Engineer: How does a binder grip a helix where small hydrophobic side chains sit among acidic and polar ones, with a strand alongside? That is the problem at this site on YbaB, a nucleoid-associated protein from Actinomycetes.

The target is: MTAPQESAEQPAVAPNAARSTRYAAEAALVARNVATIERVQQTLRDLRKKWASIDVHMESAEGDVQLSVNHHGRLMSLSLAPGCTTRYTNEGLEQVISTTLQAAVADAYAEREVIEQHAEEAAREAAKLLDNLQ

The starting nanobody is: QVQLVESGGGLVQAGGSLRLSCAASGFTFRILRAWWYRQAPGKEREWVAAISWQRGKTWYADSVKGRFTISRDNAKNTVYLQMNSLKPEDTAVYYCNVLAFTGPGSPGRYWGQGTQVTVSA

Predicted starting complex, target first:
């Protein structure tokens, strides 16, 4: 009658504990990567909303012309102070409006540039993460 | 012509602080927005911070957020960059840039000459 041999030779074959530990580590890594991707996606969505909601208000040097433009640089509102048609010639008023509008458009495009720079940073973070998944 | 003069750069140990200034002079009537950029040797120029002049809204690159603060003084036509907790990676030439309405015509973008910031370990 041969009794089963107790062997220490098999500690390398405790695969359920090692595989469970490796599976838990892999699951934690995936969870962290998913959370990071979701955070970047939320950042990009927030930046897109900020981009679409650009609303630049501008006034002329004397305050007689007030206007606003959107993210496309399109005029959304225009207001003239009382008495503008008395204080300005037609050509003078056209120039003040045109100059004020050009300043508003330039400022709106400058704000777009800042938002685009932030979006590029977020996109680089996402690209770096995807490279690490390879 | 708008002229921008940066100052406040220099050599500082890691963990230290510097305050940069950019004073606009000449025929500037209205600054609309200001930026700080930096360029390290062998790298492309990158933006650091921005401020809208009227509302004082600020934006920062992620690499400097919480350590750097952009501000302005409307009366002096001056923009500032307070740099705290400096790291060797912050070593660069720092440039200010402004969008300014300078009389008749469209506003322009104007650059300073830059000021060197060196952070030693």
């Amino acid at each position: 009658m041969t009794a089963p041999q107790e062997s220490a030779e098999q500690p390398a074959v405790a695969p359920n504990a090692a595989r469970s530990t490796r599976y838990a580590a892999e699951a934690a890594l995936v969870a962290r990567n998913v959370a990071t991707i979701e955070r970047v996606q939320q950042t990009l969505r927030d930046l897109r909303k900020k981009w679409a909601s650009i609303d630049v208000h501008m006034e002329s040097a004397e305050g007689d012309v007030q206007l606003s433009v959107n993210h496309h640089g399109r005029l959304m509102s225009l207001s003239l102070a009382p008495g503008c048609t008395t204080r300005y010639t037609n050509e003078g008023l056209e120039q003040v409006i045109s100059t004020t509008l050009q300043a508003a458009v330039a400022d709106a495009y400058a704000e777009r540039e800042v938002i685009e720079q932030h979006a590029e940073e977020a996109a680089r973070e996402a690209a770096k993460l995807l490279d690490n998944l390879q | 012509q708008v002229q921008l003069v940066e100052s406040g750069g220099g050599l500082v140990q890691a963990g230290g602080s510097l305050r940069l200034s950019c004073a606009a002079s000449g025929f500037t009537f209205r600054i609309l927005r200001a930026w700080w950029y930096r360029q390290a040797p062998g790298k492309e120029r990158e933006w650091v911070a921005a401020i809208s002049w009227q509302r004082g809204k600020t934006w920062y690159a992620d690499s400097v957020k919480g350590r750097f603060t952009i501000s302005r003084d409307n009366a002096k036509n001056t923009v500032y960059l307070q740099m705290n907790s400096l790291k060797p990676e912050d070593t660069a030439v720092y440039y200010c840039n402004v969008l300014a309405f300078t009389g008749p015509g469209s506003p322009g973008r104007y650059w300073g000459q830059g000021t060197q910031v060196t952070v030693s370990a």

Analyst: Numbering runs sequentially along each chain. All structures and binding changes here are computed by a model, not measured. Initially, the binder's Arg33 and Arg109 pair with target carboxylates, while its Leu32, Trp35, Leu99 and Phe101 lie against the helix.

Engineer: After Arg33Asn + Trp35Asp in CDR1, does the binder bind more or less avidly?

Analyst: Far less avidly, the model predicts. Arg33 formed salt bridges with the target's Asp107 and Glu111, and Trp35 covered its Ala110 and Val114. The variant has no reliable pose. Shrinking both side chains and putting an acid beside an acidic helix are plausible causes.

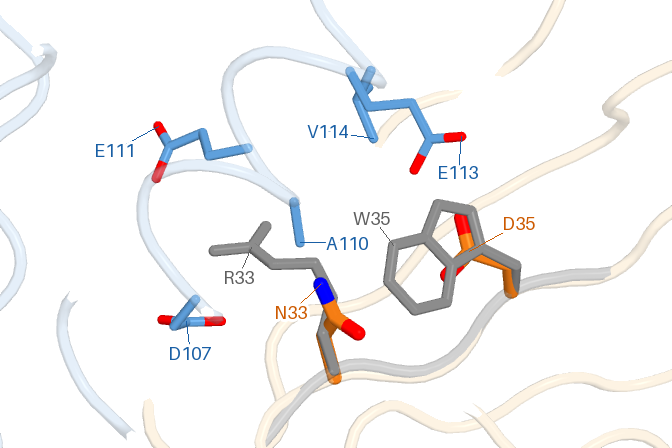
Arg33Asn + Trp35Asp laid onto the earlier pose near target Asp107, Ala110, Glu111 and Val114, with old side chains gray, new ones orange and target residues blue. Each close-up shows one of several predicted models, with close polar atoms joined by dashes; the text goes by what most predictions agree on, which may be fewer bonds.

Engineer: Classify Arg33Asn + Arg109Tyr as affinity-enhancing, affinity-reducing or neutral.

Analyst: Strongly affinity-reducing in the prediction, again without a dependable pose. Arg109 in CDR3 paired with the target's Glu113, so both arginines' salt bridges go at once. Neither mutation can be blamed alone.

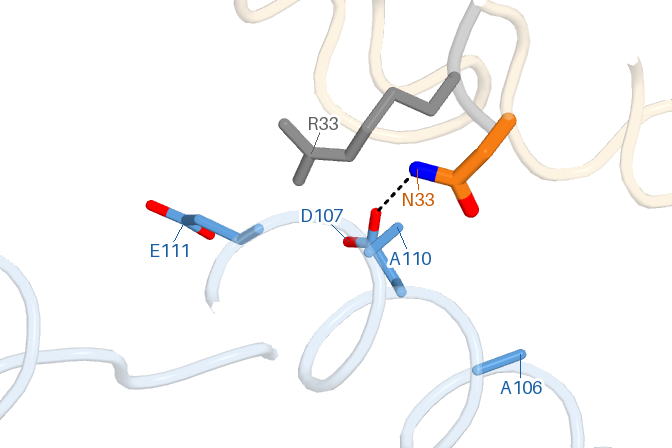
Arg33Asn beside target Asp107, Ala110 and Glu111.

Engineer: With Gly105Asn + Arg109His in CDR3, what would you anticipate?

Analyst: A predicted decline. Gly105 only grazed the target's Gln102, and neither new residue holds a contact. Histidine is shorter than arginine and mostly uncharged, so losing the bridge to target Glu113 is a likely contributor.

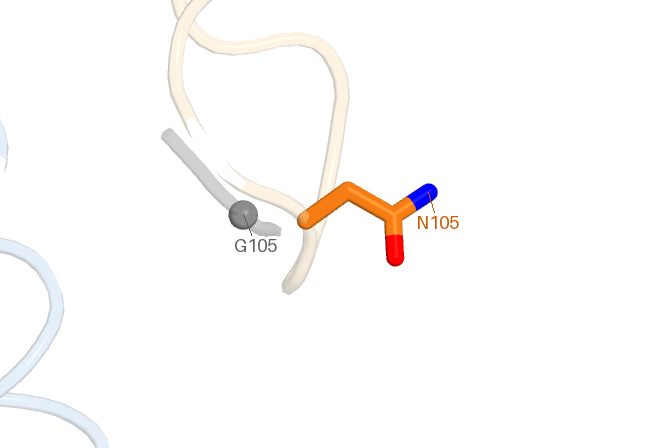
Gly105Asn, with no target residue close enough to draw.

Engineer: Suppose Arg30Gln + Phe101Leu were present. Would it be a poorer binder?

Analyst: No, a better one, by prediction. In CDR1, Gln30 keeps arginine's hydrogen bond to the backbone of target Glu59. In CDR3, Leu101 retains target Thr99 but leaves Ala103. CDR2 also engages the target strand, with Gln54 bonding to Glu59's backbone and Arg55 resting on His57, which may explain the gain. Both mutations carry forward into the best design so far.

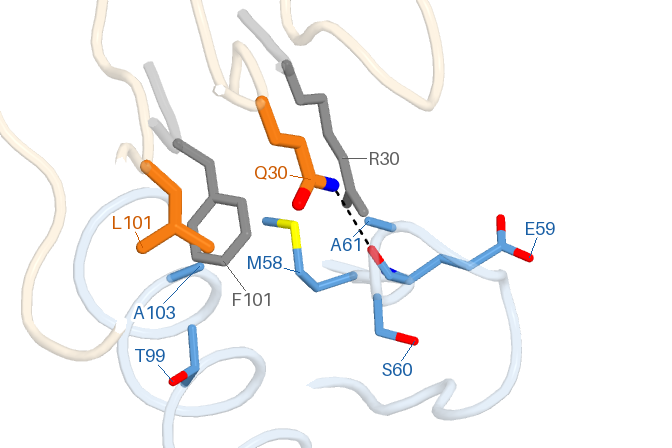
Arg30Gln + Phe101Leu near target Met58, Glu59, Thr99 and Ala103.

Engineer: Does Gln30Ile + Thr102Ile bind more or less avidly than that?

Analyst: Less avidly, the model suggests. Isoleucine's side chain cannot hydrogen-bond to target Glu59 and merely brushes Ala61. Binder position 102 makes no lasting contact either way. The new CDR2 contacts vanish too, as does Ser106's bond to target Gln102.

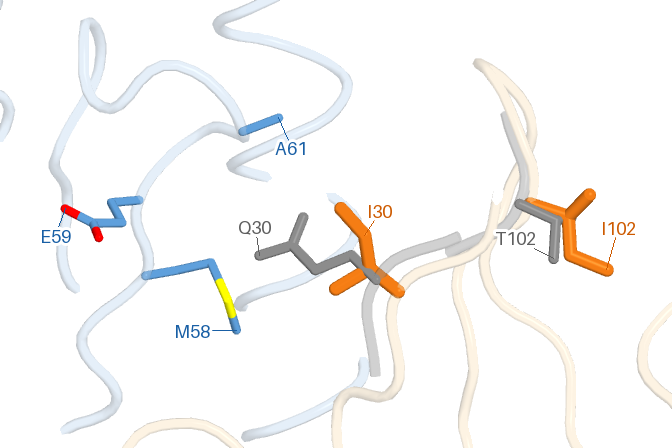
Gln30Ile + Thr102Ile with target Met58, Glu59 and Ala61.

Engineer: How would you classify Gln30Glu + Gln54Pro?

Analyst: As sharply affinity-reducing in the model, which finds no convincing pose. Both glutamines bonded to the backbone of target Glu59. Glutamate brings negative charge toward that acidic residue, and proline has no hydrogen-bond donor, so either could disrupt the attachment.

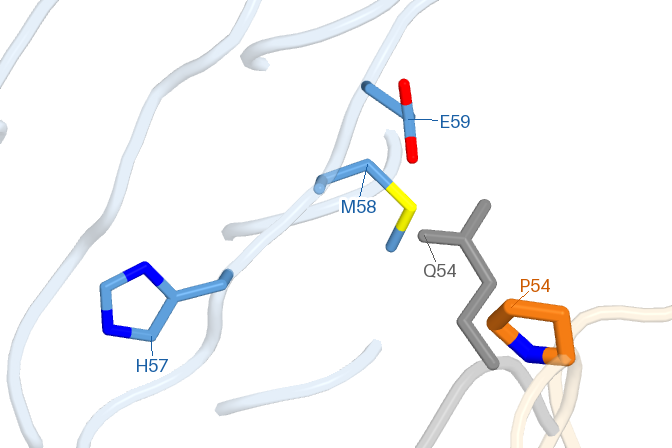
Gln54Pro beside target His57, Met58 and Glu59.

Engineer: What would you expect from Gln54Gly + Pro107Tyr?

Analyst: A large predicted decline. Glycine gives up the bond to target Glu59. In CDR3, Pro107 lay against the target's Gln102, Ala103 and Ala106, whereas tyrosine keeps only Ala106. The binder's Ser106 also loses its bond to Gln102. Two loops loosen together, so the causes are entangled.

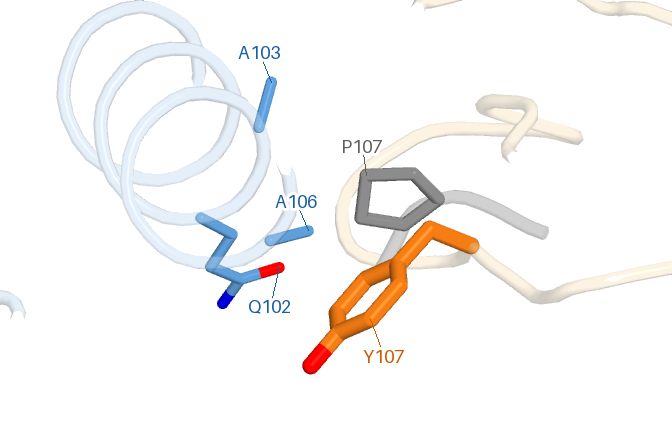
Pro107Tyr near target Gln102, Ala103 and Ala106.

Engineer: Would Leu99Tyr make it a poorer binder?

Analyst: Yes, far poorer by prediction, with no trustworthy pose. This CDR3 leucine sat against the target's Ala106 and Asp107. The helix probably comes too close there to admit a long, rigid ring.

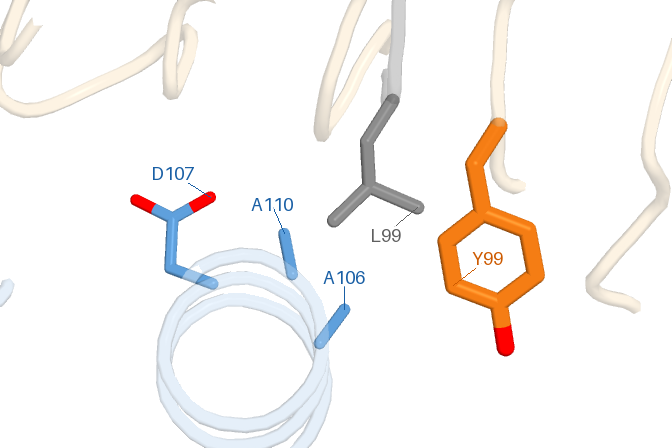
Leu99Tyr beside target Ala106, Asp107 and Ala110.

Engineer: After Trp35Leu + Pro104His, is binding more or less avid?

Analyst: Much less avid, the model says, and no pose is convincing. Leucine offers less surface than tryptophan for target Ala110 and Val114. Pro104 touched target Gln95 and may also have stiffened CDR3, so both mutations could contribute.

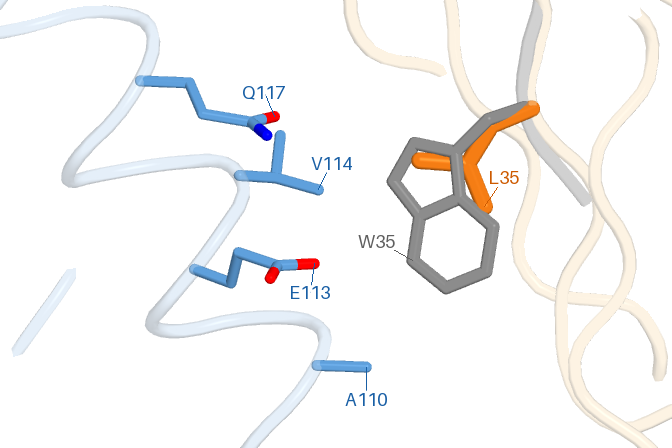
Trp35Leu laid onto the earlier pose near target Ala110, Glu113, Val114 and Gln117.

Engineer: Is Arg33Tyr enhancing, reducing or neutral?

Analyst: Affinity-enhancing, as modelled. Tyrosine gives up arginine's salt bridges and lies against target Asp107 and Ala110. The binder's Arg55 now pairs with Asp107, shifting from target His57 to Val56, and its Ser52 hydrogen-bonds to Asp107. Although Leu32 and Leu99 each lose a contact, it seems profitable to let a ring cover the helix while CDR2 handles the charge. This becomes the best design so far.

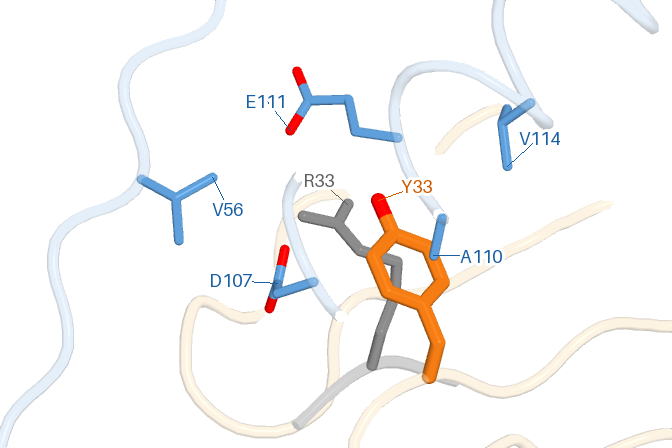
Arg33Tyr among target Val56, Asp107, Ala110, Glu111 and Val114.

Engineer: What do you anticipate from adding Leu32Met + Ser52Arg?

Analyst: Essentially no predicted change. Met32 keeps target Ala103 and reaches Asp107. Arg52 replaces serine's hydrogen bond to Asp107 with a salt bridge, but Arg55 loses its own. With other contacts coming and going, this looks like an even trade, and neither mutation is kept.

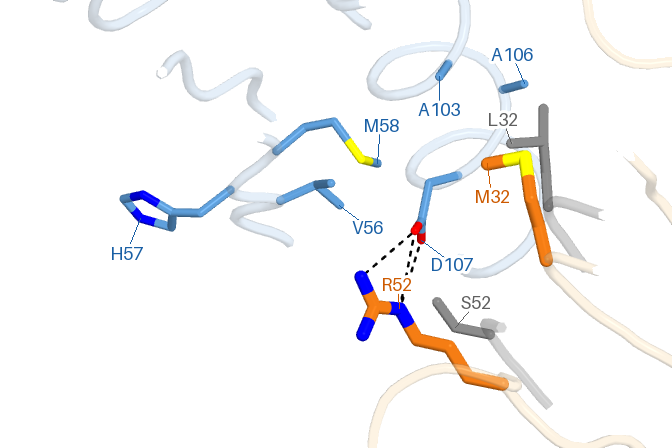
Leu32Met + Ser52Arg near target Met58, Ala103 and Asp107.

Engineer: Suppose Tyr33Ile + Arg55Ser were present. Poorer?

Analyst: Yes, predicted binding is poorer. The pose shifts, with Ile33 touching target Ala106 instead of Asp107 and Ala110. Ser55 meets Met58 and hydrogen-bonds to Asp107, but lacks arginine's salt bridges to Asp107 and Glu111. The binder's Trp35 slips off Ala110 and Val114, suggesting that the ring, the charge or both held the alignment.

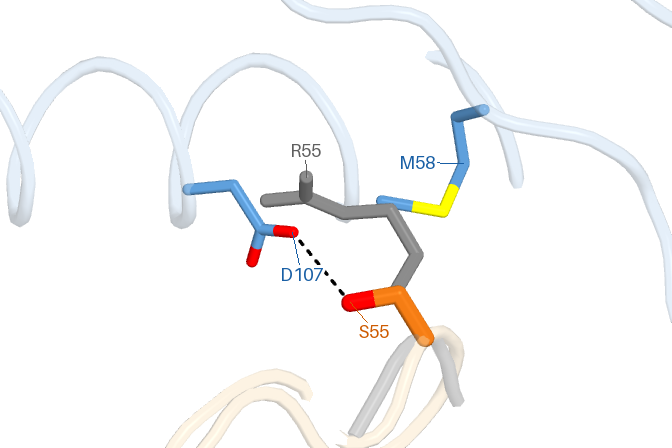
Arg55Ser near target Met58 and Asp107, with the old binder laid onto the new pose.

Engineer: With Leu32Asn, more avid or less?

Analyst: Neither, in the prediction. Leucine rested on target Ala103, and asparagine rests on Ala106 instead. This CDR1 position apparently tolerates a polar side chain, but Leu32 stays.

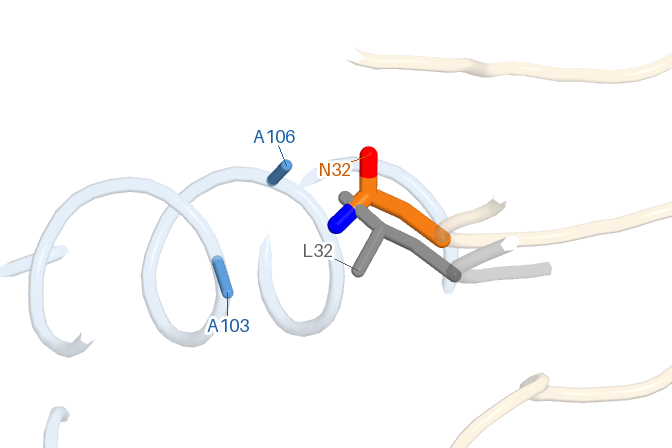
Leu32Asn beside target Ala103 and Ala106.

Engineer: Classify Pro107Tyr on its own.

Analyst: Predicted neutral, so it is not kept. Proline here touches only target Ala106. Tyrosine retains that, lies against Gln102 and bonds to its backbone, without evident benefit. That points toward Gln54Gly in the earlier pairing, although the surrounding design has since changed.

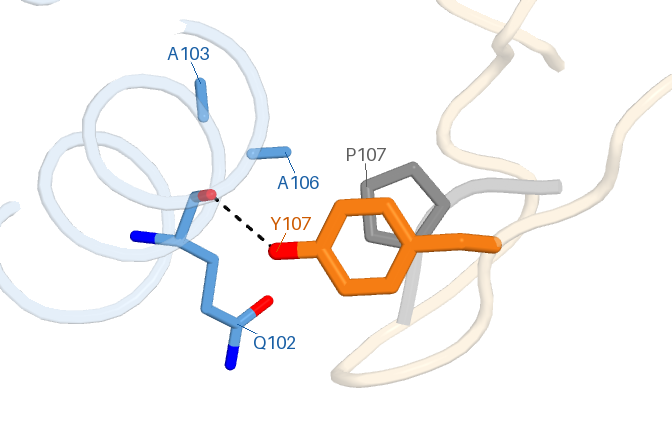
Pro107Tyr with target Gln102, Ala103 and Ala106.

Engineer: What outcome would you expect for Gly105Glu?

Analyst: About the same computed binding. Glycine and glutamate both just skim target Gln102, so the charge probably faces solvent. The binder's Asp62 gains a contact with target Glu121, to no clear effect. Gly105 stays.

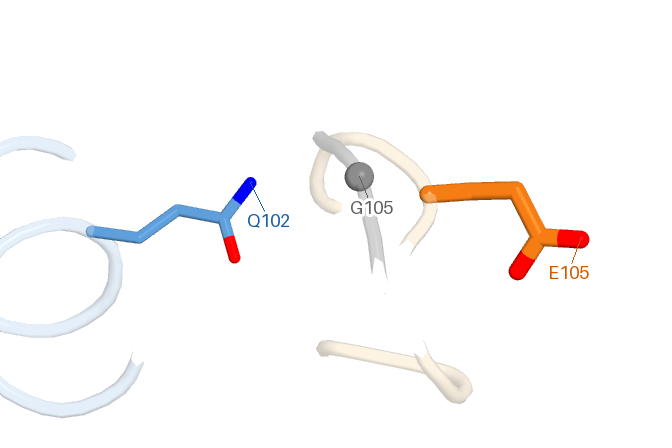
Gly105Glu near target Gln102.

Engineer: Would Trp35Met give a poorer binder?

Analyst: Yes, the model expects so. Methionine touches target Glu113 instead of Ala110 and Val114, and neighbors rearrange, with the binder's Leu99 leaving target Ala106. This isolates position 35: a flexible hydrophobic chain seems unable to replace the broad indole, consistent with the aspartate and leucine designs.

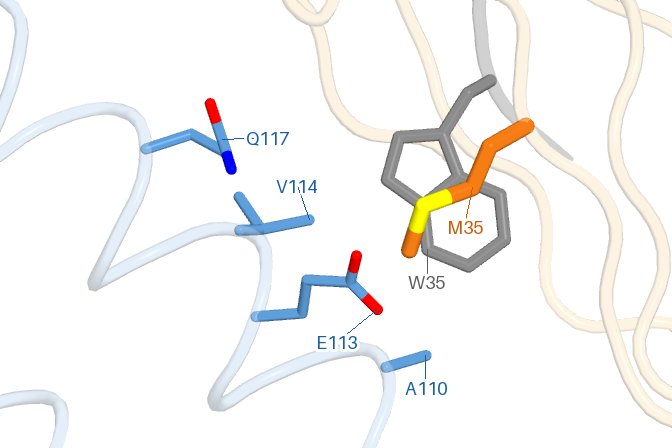
Trp35Met near target Ala110, Glu113, Val114 and Gln117.

Engineer: After Tyr33Phe + Ser106Asp, does it bind more or less avidly?

Analyst: More avidly, by prediction. Without the hydroxyl, Phe33 keeps target Asp107 and Ala110 and adds Glu111 and Val114. In CDR3, Ser106 had no stable contact, and Asp106 only grazes target Gln102. Broader ring packing is the likelier explanation, though the mutations are not separated. Both are kept.

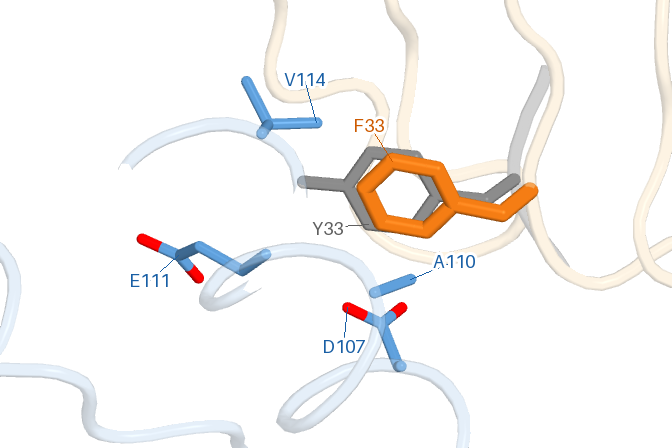
Tyr33Phe against target Asp107, Ala110, Glu111 and Val114.

Engineer: Which design comes out best overall?

Analyst: That one, carrying Arg30Gln + Arg33Phe + Phe101Leu + Ser106Asp. Its modelled interface is confident, and its predicted binding is far better than at the start.

Its sequence is: QVQLVESGGGLVQAGGSLRLSCAASGFTFQILFAWWYRQAPGKEREWVAAISWQRGKTWYADSVKGRFTISRDNAKNTVYLQMNSLKPEDTAVYYCNVLALTGPGDPGRYWGQGTQVTVSA

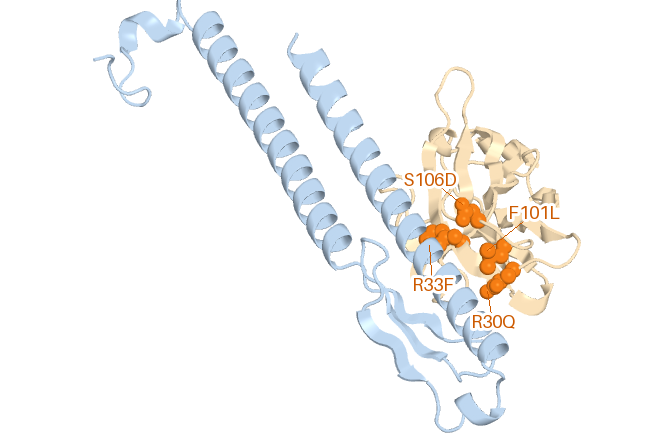
The final complex, with the target pale blue, the binder pale orange and side chains that differ from the start as orange spheres.

Engineer: So what does this target want from a binder?

Analyst: The predictions favor aromatic cover over the target's Ala110 and Val114, from the binder's Phe33 and Trp35, with Trp47 and Trp59 adjoining. They favor compact Leu99 against target Ala106. Around that core, positive side chains meet the target's acids: Arg55 at Asp107 and Glu111, Lys57 at Glu111, and Arg109 at Glu113. Hydrogen bonds complete the interface, from Gln54 to the target's Glu59 backbone, Ser52 to its Asp107 and Tyr37 to its Gln117.

Binder positions 32, 105 and 107 look tolerant, and extra contacts alone need not help. The predictions argue against shrinking Trp35 or putting a bulky ring at 99. Less certainly, because those mutations came in pairs, they disfavor a small residue at 33, losing the glutamines at 30 and 54, and removing the charge at 55 or 109.